Researcher: The target is a putative metal-dependent hydrolase from bacteria. What is the site like?

Modeller: It combines loops, helices and a short stretch of strand, with a mix of charged and aromatic residues. Every structure and binding effect here is computed rather than measured.

Researcher: The target sequence is: MSDLRYPIGKFIFDGATEKQRNQFIDDIEQAPPNLRTAVAGLSAEELDTPYRPGGWTVRQVVHHVPDSHINSYVRFKLALTEGEPTIKPYQEDRWAELGEARSAPIEVSLALLEALHKRWVLMLRSIKNEDWKRSFRHPELGLVSLEKNLALYAWHGKHHVAHITGLRTRMGW

The starting minibinder, 63 residues long, is: MSDEELEKYLTELAEEVYEEFKDKGLTLKQLFGLAKMYAWLVGLTARESKVLEKVVRRLKAER

Predicted starting complex, target first:
Amino acid sequence: MSDLRYPIGKFIFDGATEKQRNQFIDDIEQAPPNLRTAVAGLSAEELDTPYRPGGWTVRQVVHHVPDSHINSYVRFKLALTEGEPTIKPYQEDRWAELGEARSAPIEVSLALLEALHKRWVLMLRSIKNEDWKRSFRHPELGLVSLEKNLALYAWHGKHHVAHITGLRTRMGW
Amino acid sequence: MSDEELEKYLTELAEEVYEEFKDKGLTLKQLFGLAKMYAWLVGLTARESKVLEKVVRRLKAER
């Protein structure tokens, strides 16, 4: 019995080599086209299907990804320009219930994510090796290093794409 | 999923994270912060998030 909530397993971070960091950046670069492919051809009814019983619809997942990744992008800039800045976490559950998150065409968020990730990858590839140890302070998690945050968001994109592709496989779409 | 099933699931998730990471030099606050992070990564509805906060408060009080 698979856990539909964690189709690629839970996020685990145990440090990263430079080679691993480069792979995570590549994963982030591929997340927008992978998301677009995952939703290709879905009808409005299919987009409004929860990926798990009682959960977010595919549409909400698609809008969530750029909301989440905008926050992560900003946290990178804050940690690169300030000393262990405290970030404000956002309430993703409430953001996902906003009107546009429930009903807007997915293309607006697909396009947003593509542009965001192009800019994000340029920033990530410019980060100096010594700067990957810089951190931001999360009120719930404590200090989060940039290399940990990089690994988390490489996983996060794949995690949500897998929610959608898993649903498609189960439904025969 | 019923509220009871959800509460059981979130309790089990939080305890798994606690047991996995309790010996990693993290504070109790950081351990339950990780548990909440894993739950948040599921993409919880607002109802599910309320249940998560209730579960976390109870588990922290027990420690």
């Amino acid at each position: 019995m698979s856990d539909l909530r964690y189709p690629i397993g839970k996020f685990i971070f145990d440090g990263a080599t430079e080679k691993q960091r480069n792979q995570f950046i590549d994963d982030i670069e591929q997340a927008p086209p992978n998301l677009r492919t995952a939703v290709a051809g879905l009808s409005a009814e299919e987009l409004d299907t929860p990926y798990r019983p009682g959960g977010w619809t595919v549409r909400q997942v698609v809008h969530h990804v750029p909301d989440s990744h905008i926050n992560s992008y900003v946290r990178f800039k804050l940690a690169l320009t300030e000393g262990e800045p405290t970030i404000k976490p956002y309430q993703e559950d409430r953001w996902a219930e906003l009107g546009e998150a429930r009903s807007a065409p997915i293309e607006v968020s697909l396009a947003l994510l593509e542009a965001l990730h192009k800019r994000w990858v340029l920033m990530l590839r410019s980060i100096k090796n010594e700067d990957w140890k810089r951190s931001f302070r999360h009120p719930e998690l404590g200090l989060v290093s940039l290399e940990k945050n990089l690994a988390l968001y490489a996983w996060h994109g794949k995690h949500h794409v897998a929610h959608i592709t898993g649903l498609r496989t189960r439904m025969g779409w | 999923m019923s509220d009871e099933e959800l509460e059981k699931y979130l309790t089990e998730l939080a305890e798994e994270v606690y047991e996995e990471f309790k010996d990693k030099g993290l504070t109790l606050k950081q351990l339950f912060g990780l548990a909440k992070m894993y739950a948040w990564l599921v993409g919880l509805t607002a109802r599910e998030s309320k249940v998560l906060e209730k579960v976390v408060r109870r588990l922290k009080a027990e420690r």

Each round mutates the parent, the best binder so far. Does predicted binding survive V to T at position 42, in helix 2?

Modeller: Yes, about intact. Threonine keeps valine's branched shape and adds a hydroxyl, but neither design has a reliable placement on the target. The parent stays.

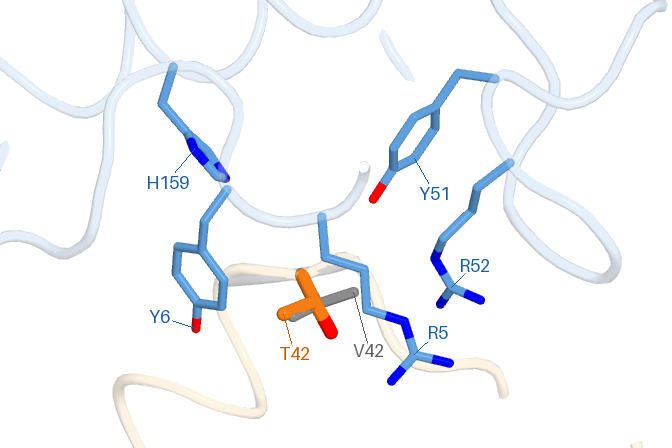
V to T at position 42, with the old side chain gray, the new one orange, and target R5, Y6, Y51, R52 and H159 blue. Each close-up shows one of several predicted models, with close polar atoms joined by dashes; some don't hold up in repeat predictions, and the text doesn't count them.

Researcher: How would you classify the predicted effect of L to I at position 44, in the loop after helix 2?

Modeller: Neutral, so leucine stays. The mutation only shifts a hydrophobic branch, and the binding pose remains uncertain.

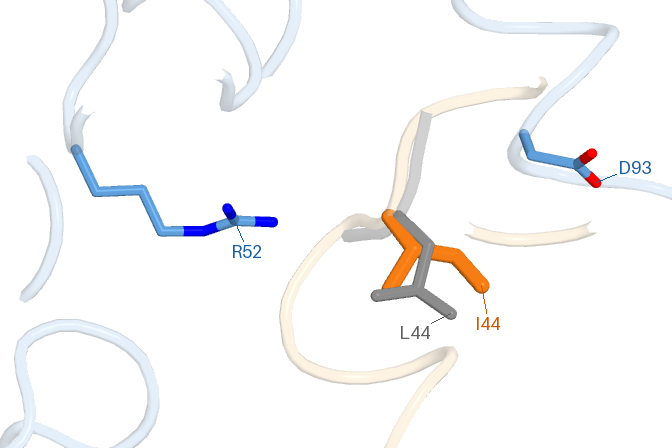
L to I at position 44, with target R52 and D93.

Researcher: Is G to V at position 43, in that loop, predicted to strengthen or weaken binding?

Modeller: Predicted to weaken it. There are no dependable contacts to explain why, though valine may restrict a loop that needs glycine's freedom.

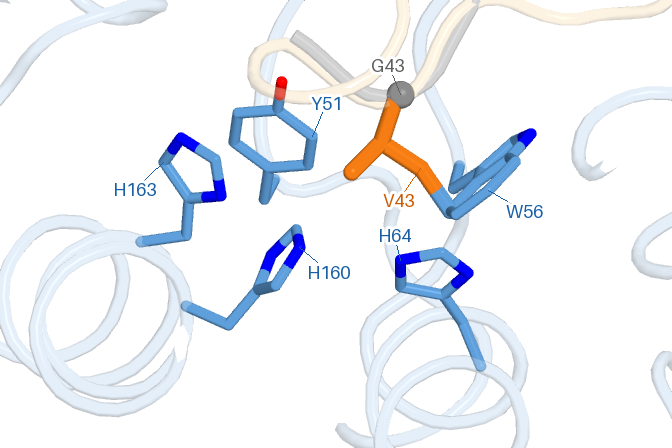
G to V at position 43, with target Y51, W56, H64, H160 and H163.

Researcher: M to V at position 1, the N-terminus, with K to L at position 36, in helix 2: gain, loss or wash?

Modeller: A predicted loss. The pair shortens one side chain and removes a positive charge, but with the pose unsettled, neither mutation can be singled out.

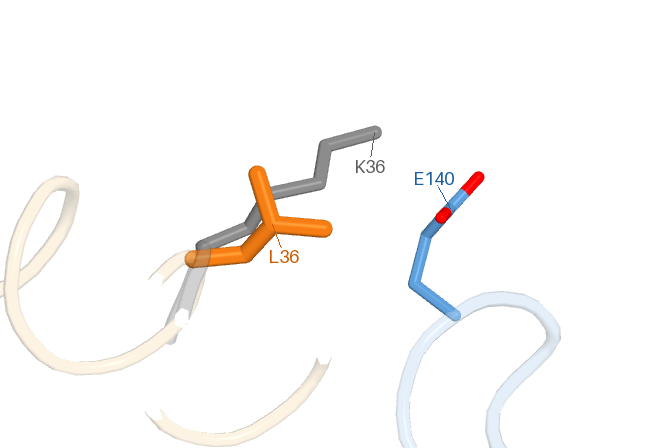
K to L at position 36, with target E140.

Researcher: Does modelled binding survive W to R at position 40, in helix 2?

Modeller: Yes, and it improves, making this the parent. The binder now has a defined pose, with its R40 lying against target E92 and forming a salt bridge to target E140. A flexible, positive side chain probably suits these acidic neighbours better than a bulky ring.

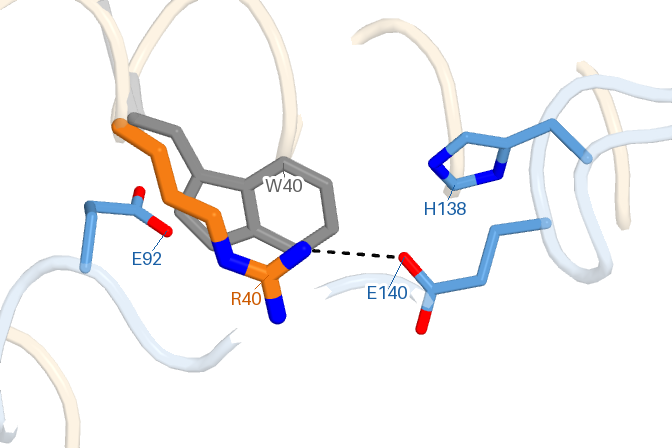
W to R at position 40, with target E92, H138 and E140.

Researcher: Is A to V at position 46, in helix 3, enhancing, neutral or detrimental?

Modeller: Enhancing in the prediction, and carried forward. Alanine only grazes target D93 and E97, whereas valine rests against target D93, R94 and E97 and makes a backbone hydrogen bond to E97. Its extra carbons seem to fit the nonpolar stems of those charged residues.

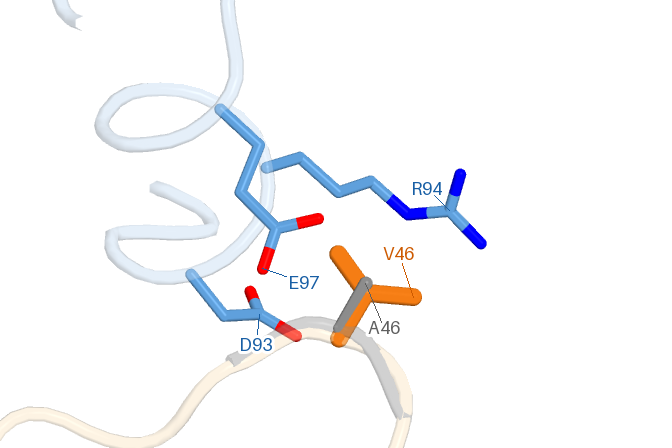
A to V at position 46, with target D93, R94 and E97.

Researcher: Should M to W at position 1 strengthen or weaken binding?

Modeller: Neither; predicted binding stays about the same. The binder's methionine brushes target R5, while tryptophan leans on target M1 and R5. Added contact at a presumably mobile terminus seems worth little, and the parent stays.

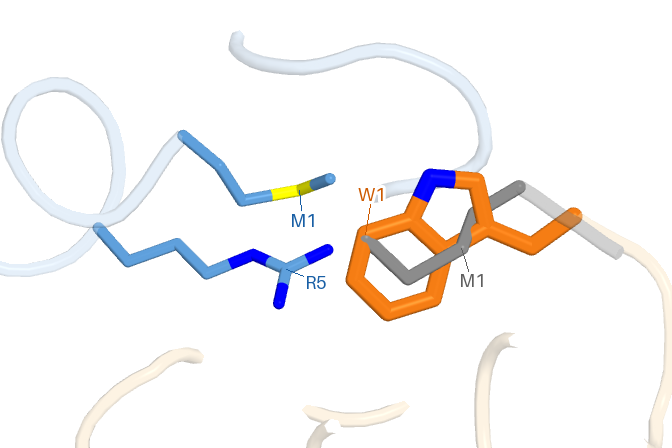
M to W at binder position 1, with target M1 and R5.

Researcher: Quick check on K to E at position 36 with E to D at position 48, in helix 3: gain, loss or wash?

Modeller: A large predicted loss. In the parent, binder K36 forms a salt bridge with target E140, and binder E48 with target R52. The variant has no reliable pose. Reversing the charge could repel E140, and the shorter aspartate might not reach R52, but these effects are not separated.

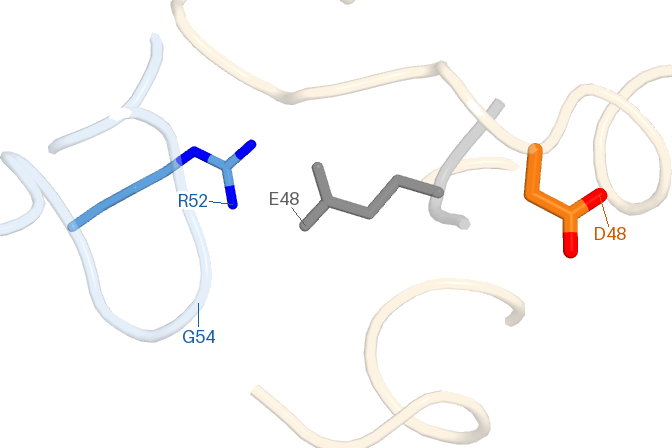
E to D at position 48, laid onto the parent's pose, with target R52 and G54.

Researcher: Does predicted binding withstand Q to Y at position 30, in helix 2, together with E to D at position 48?

Modeller: No, it weakens sharply, and the pose becomes uncertain. Binder Q30 skims target E140, L141 and G142 in the parent, where tyrosine might be too bulky. Shortening binder E48 again puts the bridge to target R52 under suspicion, without isolating it.

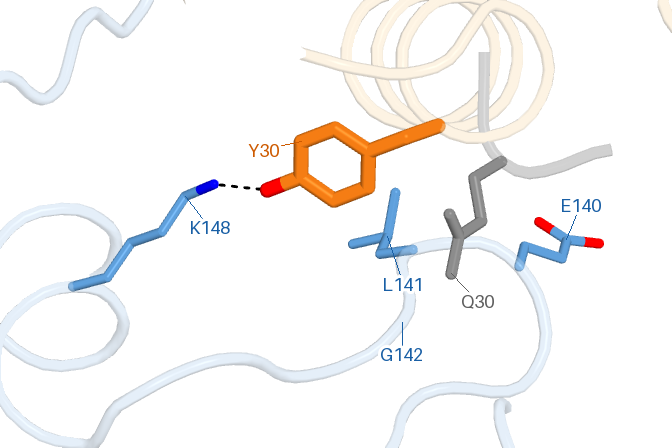
Q to Y at position 30, with target E140, L141, G142 and K148.

Researcher: Classify Y to M at position 9 with E to M at position 16, both in helix 1.

Modeller: Strongly detrimental to predicted affinity. The parent's Y9 sits against target R5, and its E16 lightly meets target K10; the variant cannot be placed reliably. Losing either the ring beside arginine or the negative charge near lysine could contribute.

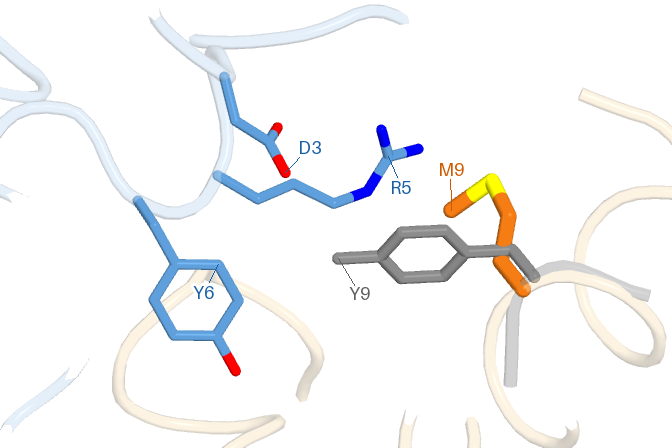
Y to M at position 9, laid onto the parent's pose, with target D3, R5 and Y6.

Researcher: Is E to Q at position 16 with K to S at position 36 expected to strengthen or weaken binding?

Modeller: Expected to weaken it greatly. Glutamine keeps the faint contact with target K10, but serine loses the bridge to target E140 and finds no lasting partner. That bridge is the likelier cause, although both mutations remove a charge.

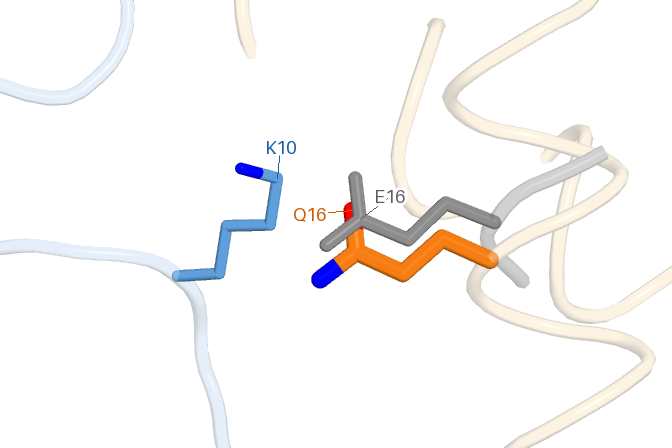
E to Q at position 16, with target K10.

Researcher: R to L at position 40: gain, loss or wash?

Modeller: A large predicted loss. Leucine gives up arginine's salt bridge to target E140 and scarcely reaches target E92. Both leucine and tryptophan trail arginine, suggesting that this patch favors positive charge over hydrophobic bulk.

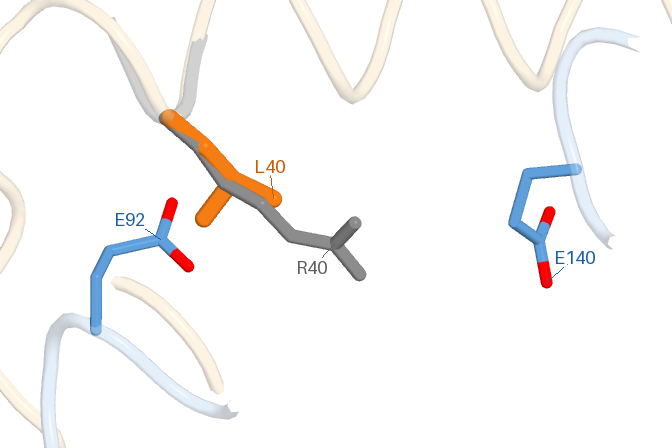
R to L at position 40, with target E92 and E140.

Researcher: Does computed binding survive L to Q at position 41 with V to T at position 42, at the end of helix 2?

Modeller: Yes, and it improves greatly, so both enter the parent. Like leucine, glutamine lies against target W155 with a backbone hydrogen bond to target H159. Threonine keeps valine's contacts with target R5 and Y6 and its backbone bond to target Y51, and adds one to target R52. Binder T45 loses its packing against target G55.

Researcher: Which mutation deserves the credit?

Modeller: That is unresolved. Threonine alone is neutral in the starting design, but that is a different background, and glutamine is never isolated. More polar side chains may suit a place where the binder's backbone meets polar target groups.

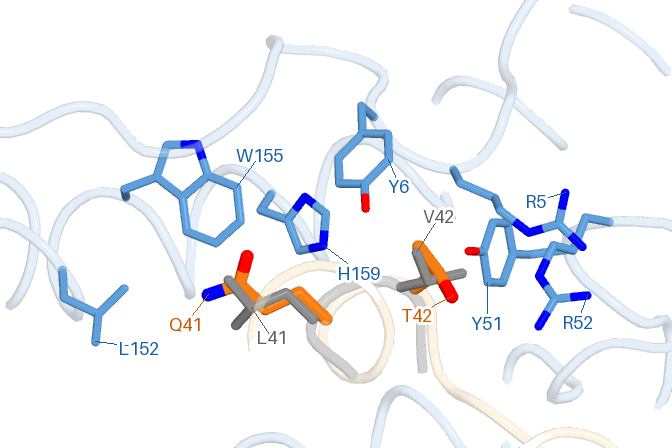
L to Q at position 41 and V to T at position 42, with target R5, Y6, Y51, R52, W155 and H159.

Researcher: How would you classify G to Q at position 43?

Modeller: Strongly detrimental in the prediction. The parent's glycine makes backbone hydrogen bonds to target R52 and W56, and the variant has no dependable pose. Since valine also fares worse, this turn probably lacks room for a side chain or needs glycine's backbone angles.

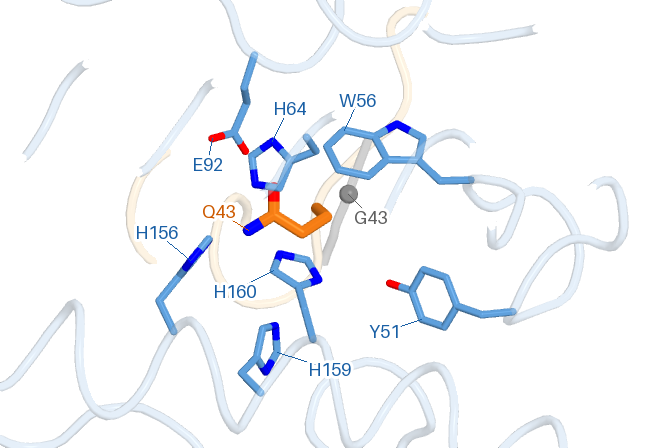
G to Q at position 43, with target Y51, W56, H159 and H160 among the residues drawn.

Researcher: Is A to Q at position 39, in helix 2, predicted to strengthen or weaken binding?

Modeller: Predicted to weaken it greatly. Both residues only graze target Y6, so the local contact explains little. Binder E16 gains a salt bridge to target K10, but binder Q30 loses its packing against target L141, and binder T42 its backbone bond to target R52. The larger residue may shift the helix.

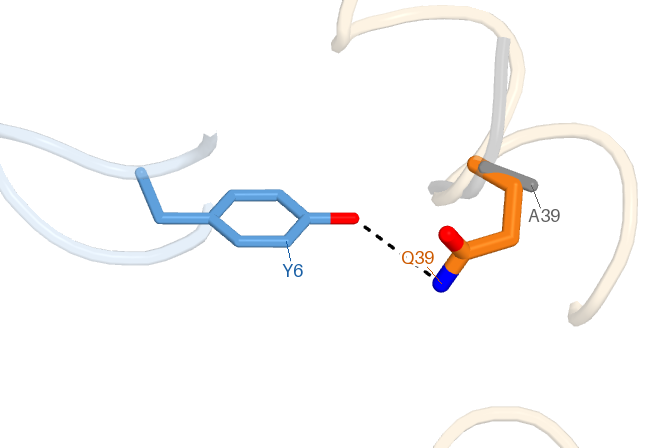
A to Q at position 39, with target Y6.

Researcher: Quick check on Q to Y at position 41: gain, loss or wash?

Modeller: A predicted loss. Tyrosine keeps the contacts with target W155 and H159 and adds target L152. Binder E16 gains a bridge to target K10, while binder K29 loses its hydrogen bond to the backbone of target P139. The ring may tilt the binder, so added contact need not mean a better fit.

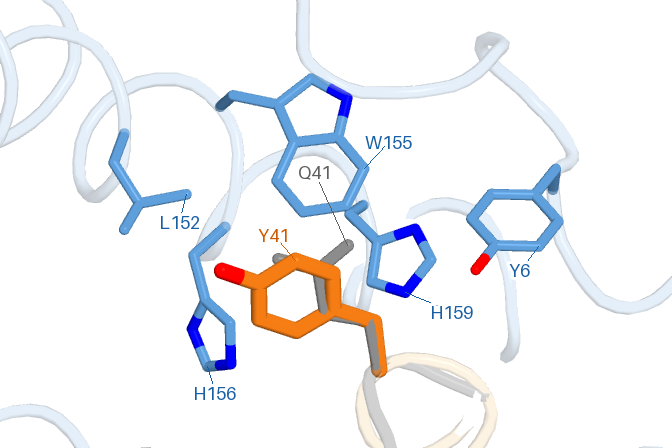
Q to Y at position 41, with target Y6, L152, W155, H156 and H159.

Researcher: Does predicted binding survive T to W at position 45, in the loop before helix 3?

Modeller: No, it falls steeply. Threonine sits lightly against target G54, W56, D93 and E97, and with tryptophan the pose becomes uncertain. The large ring probably crowds the loop's approach.

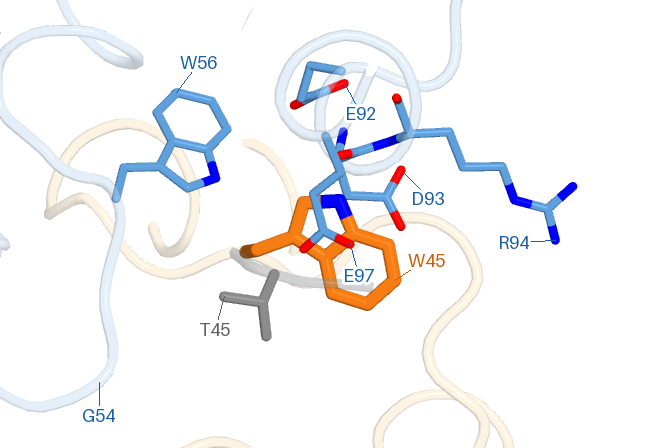
T to W at position 45, laid onto the parent's pose, with target G54, W56, D93 and E97 among the residues drawn.

Researcher: Which design ranks best overall?

Modeller: The one carrying R40, Q41, T42 and V46. Its predicted binding is far better than the start's, and its interface is modelled with confidence. Its sequence is: MSDEELEKYLTELAEEVYEEFKDKGLTLKQLFGLAKMYARQTGLTVRESKVLEKVVRRLKAER

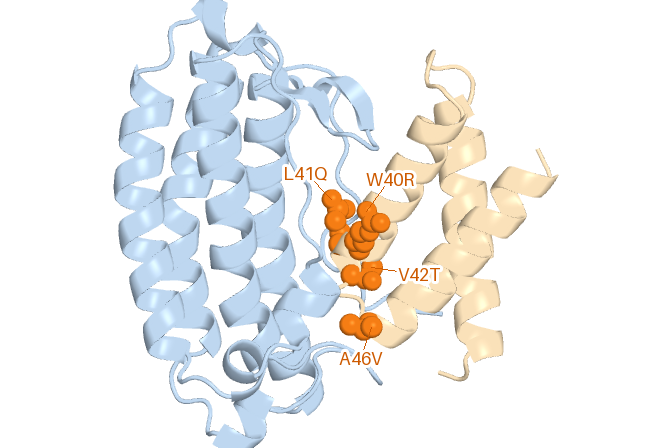
The whole final complex, with the target pale blue, the binder pale orange, and side chains that differ from the start as orange spheres.

Researcher: What does this target want from a binder?

Modeller: The predictions favor a close backbone fit along binder positions 41 to 44, which hydrogen-bond to target Y51, R52, W56 and H159. That stretch does best with the polar pair Q41 and T42, followed by glycine. They also favor long, positive side chains at binder positions 40 and probably 36, facing target E140, and a compact hydrophobic valine at 46 against target D93, R94 and E97. The binder's acidic E48 and aromatic Y9, facing target R52 and R5 respectively, look worth keeping, though that evidence comes from paired mutations.

The predictions argue against adding a side chain at binder position 43, bulk at 39 or 45, tyrosine at 41, or a hydrophobic residue at 40.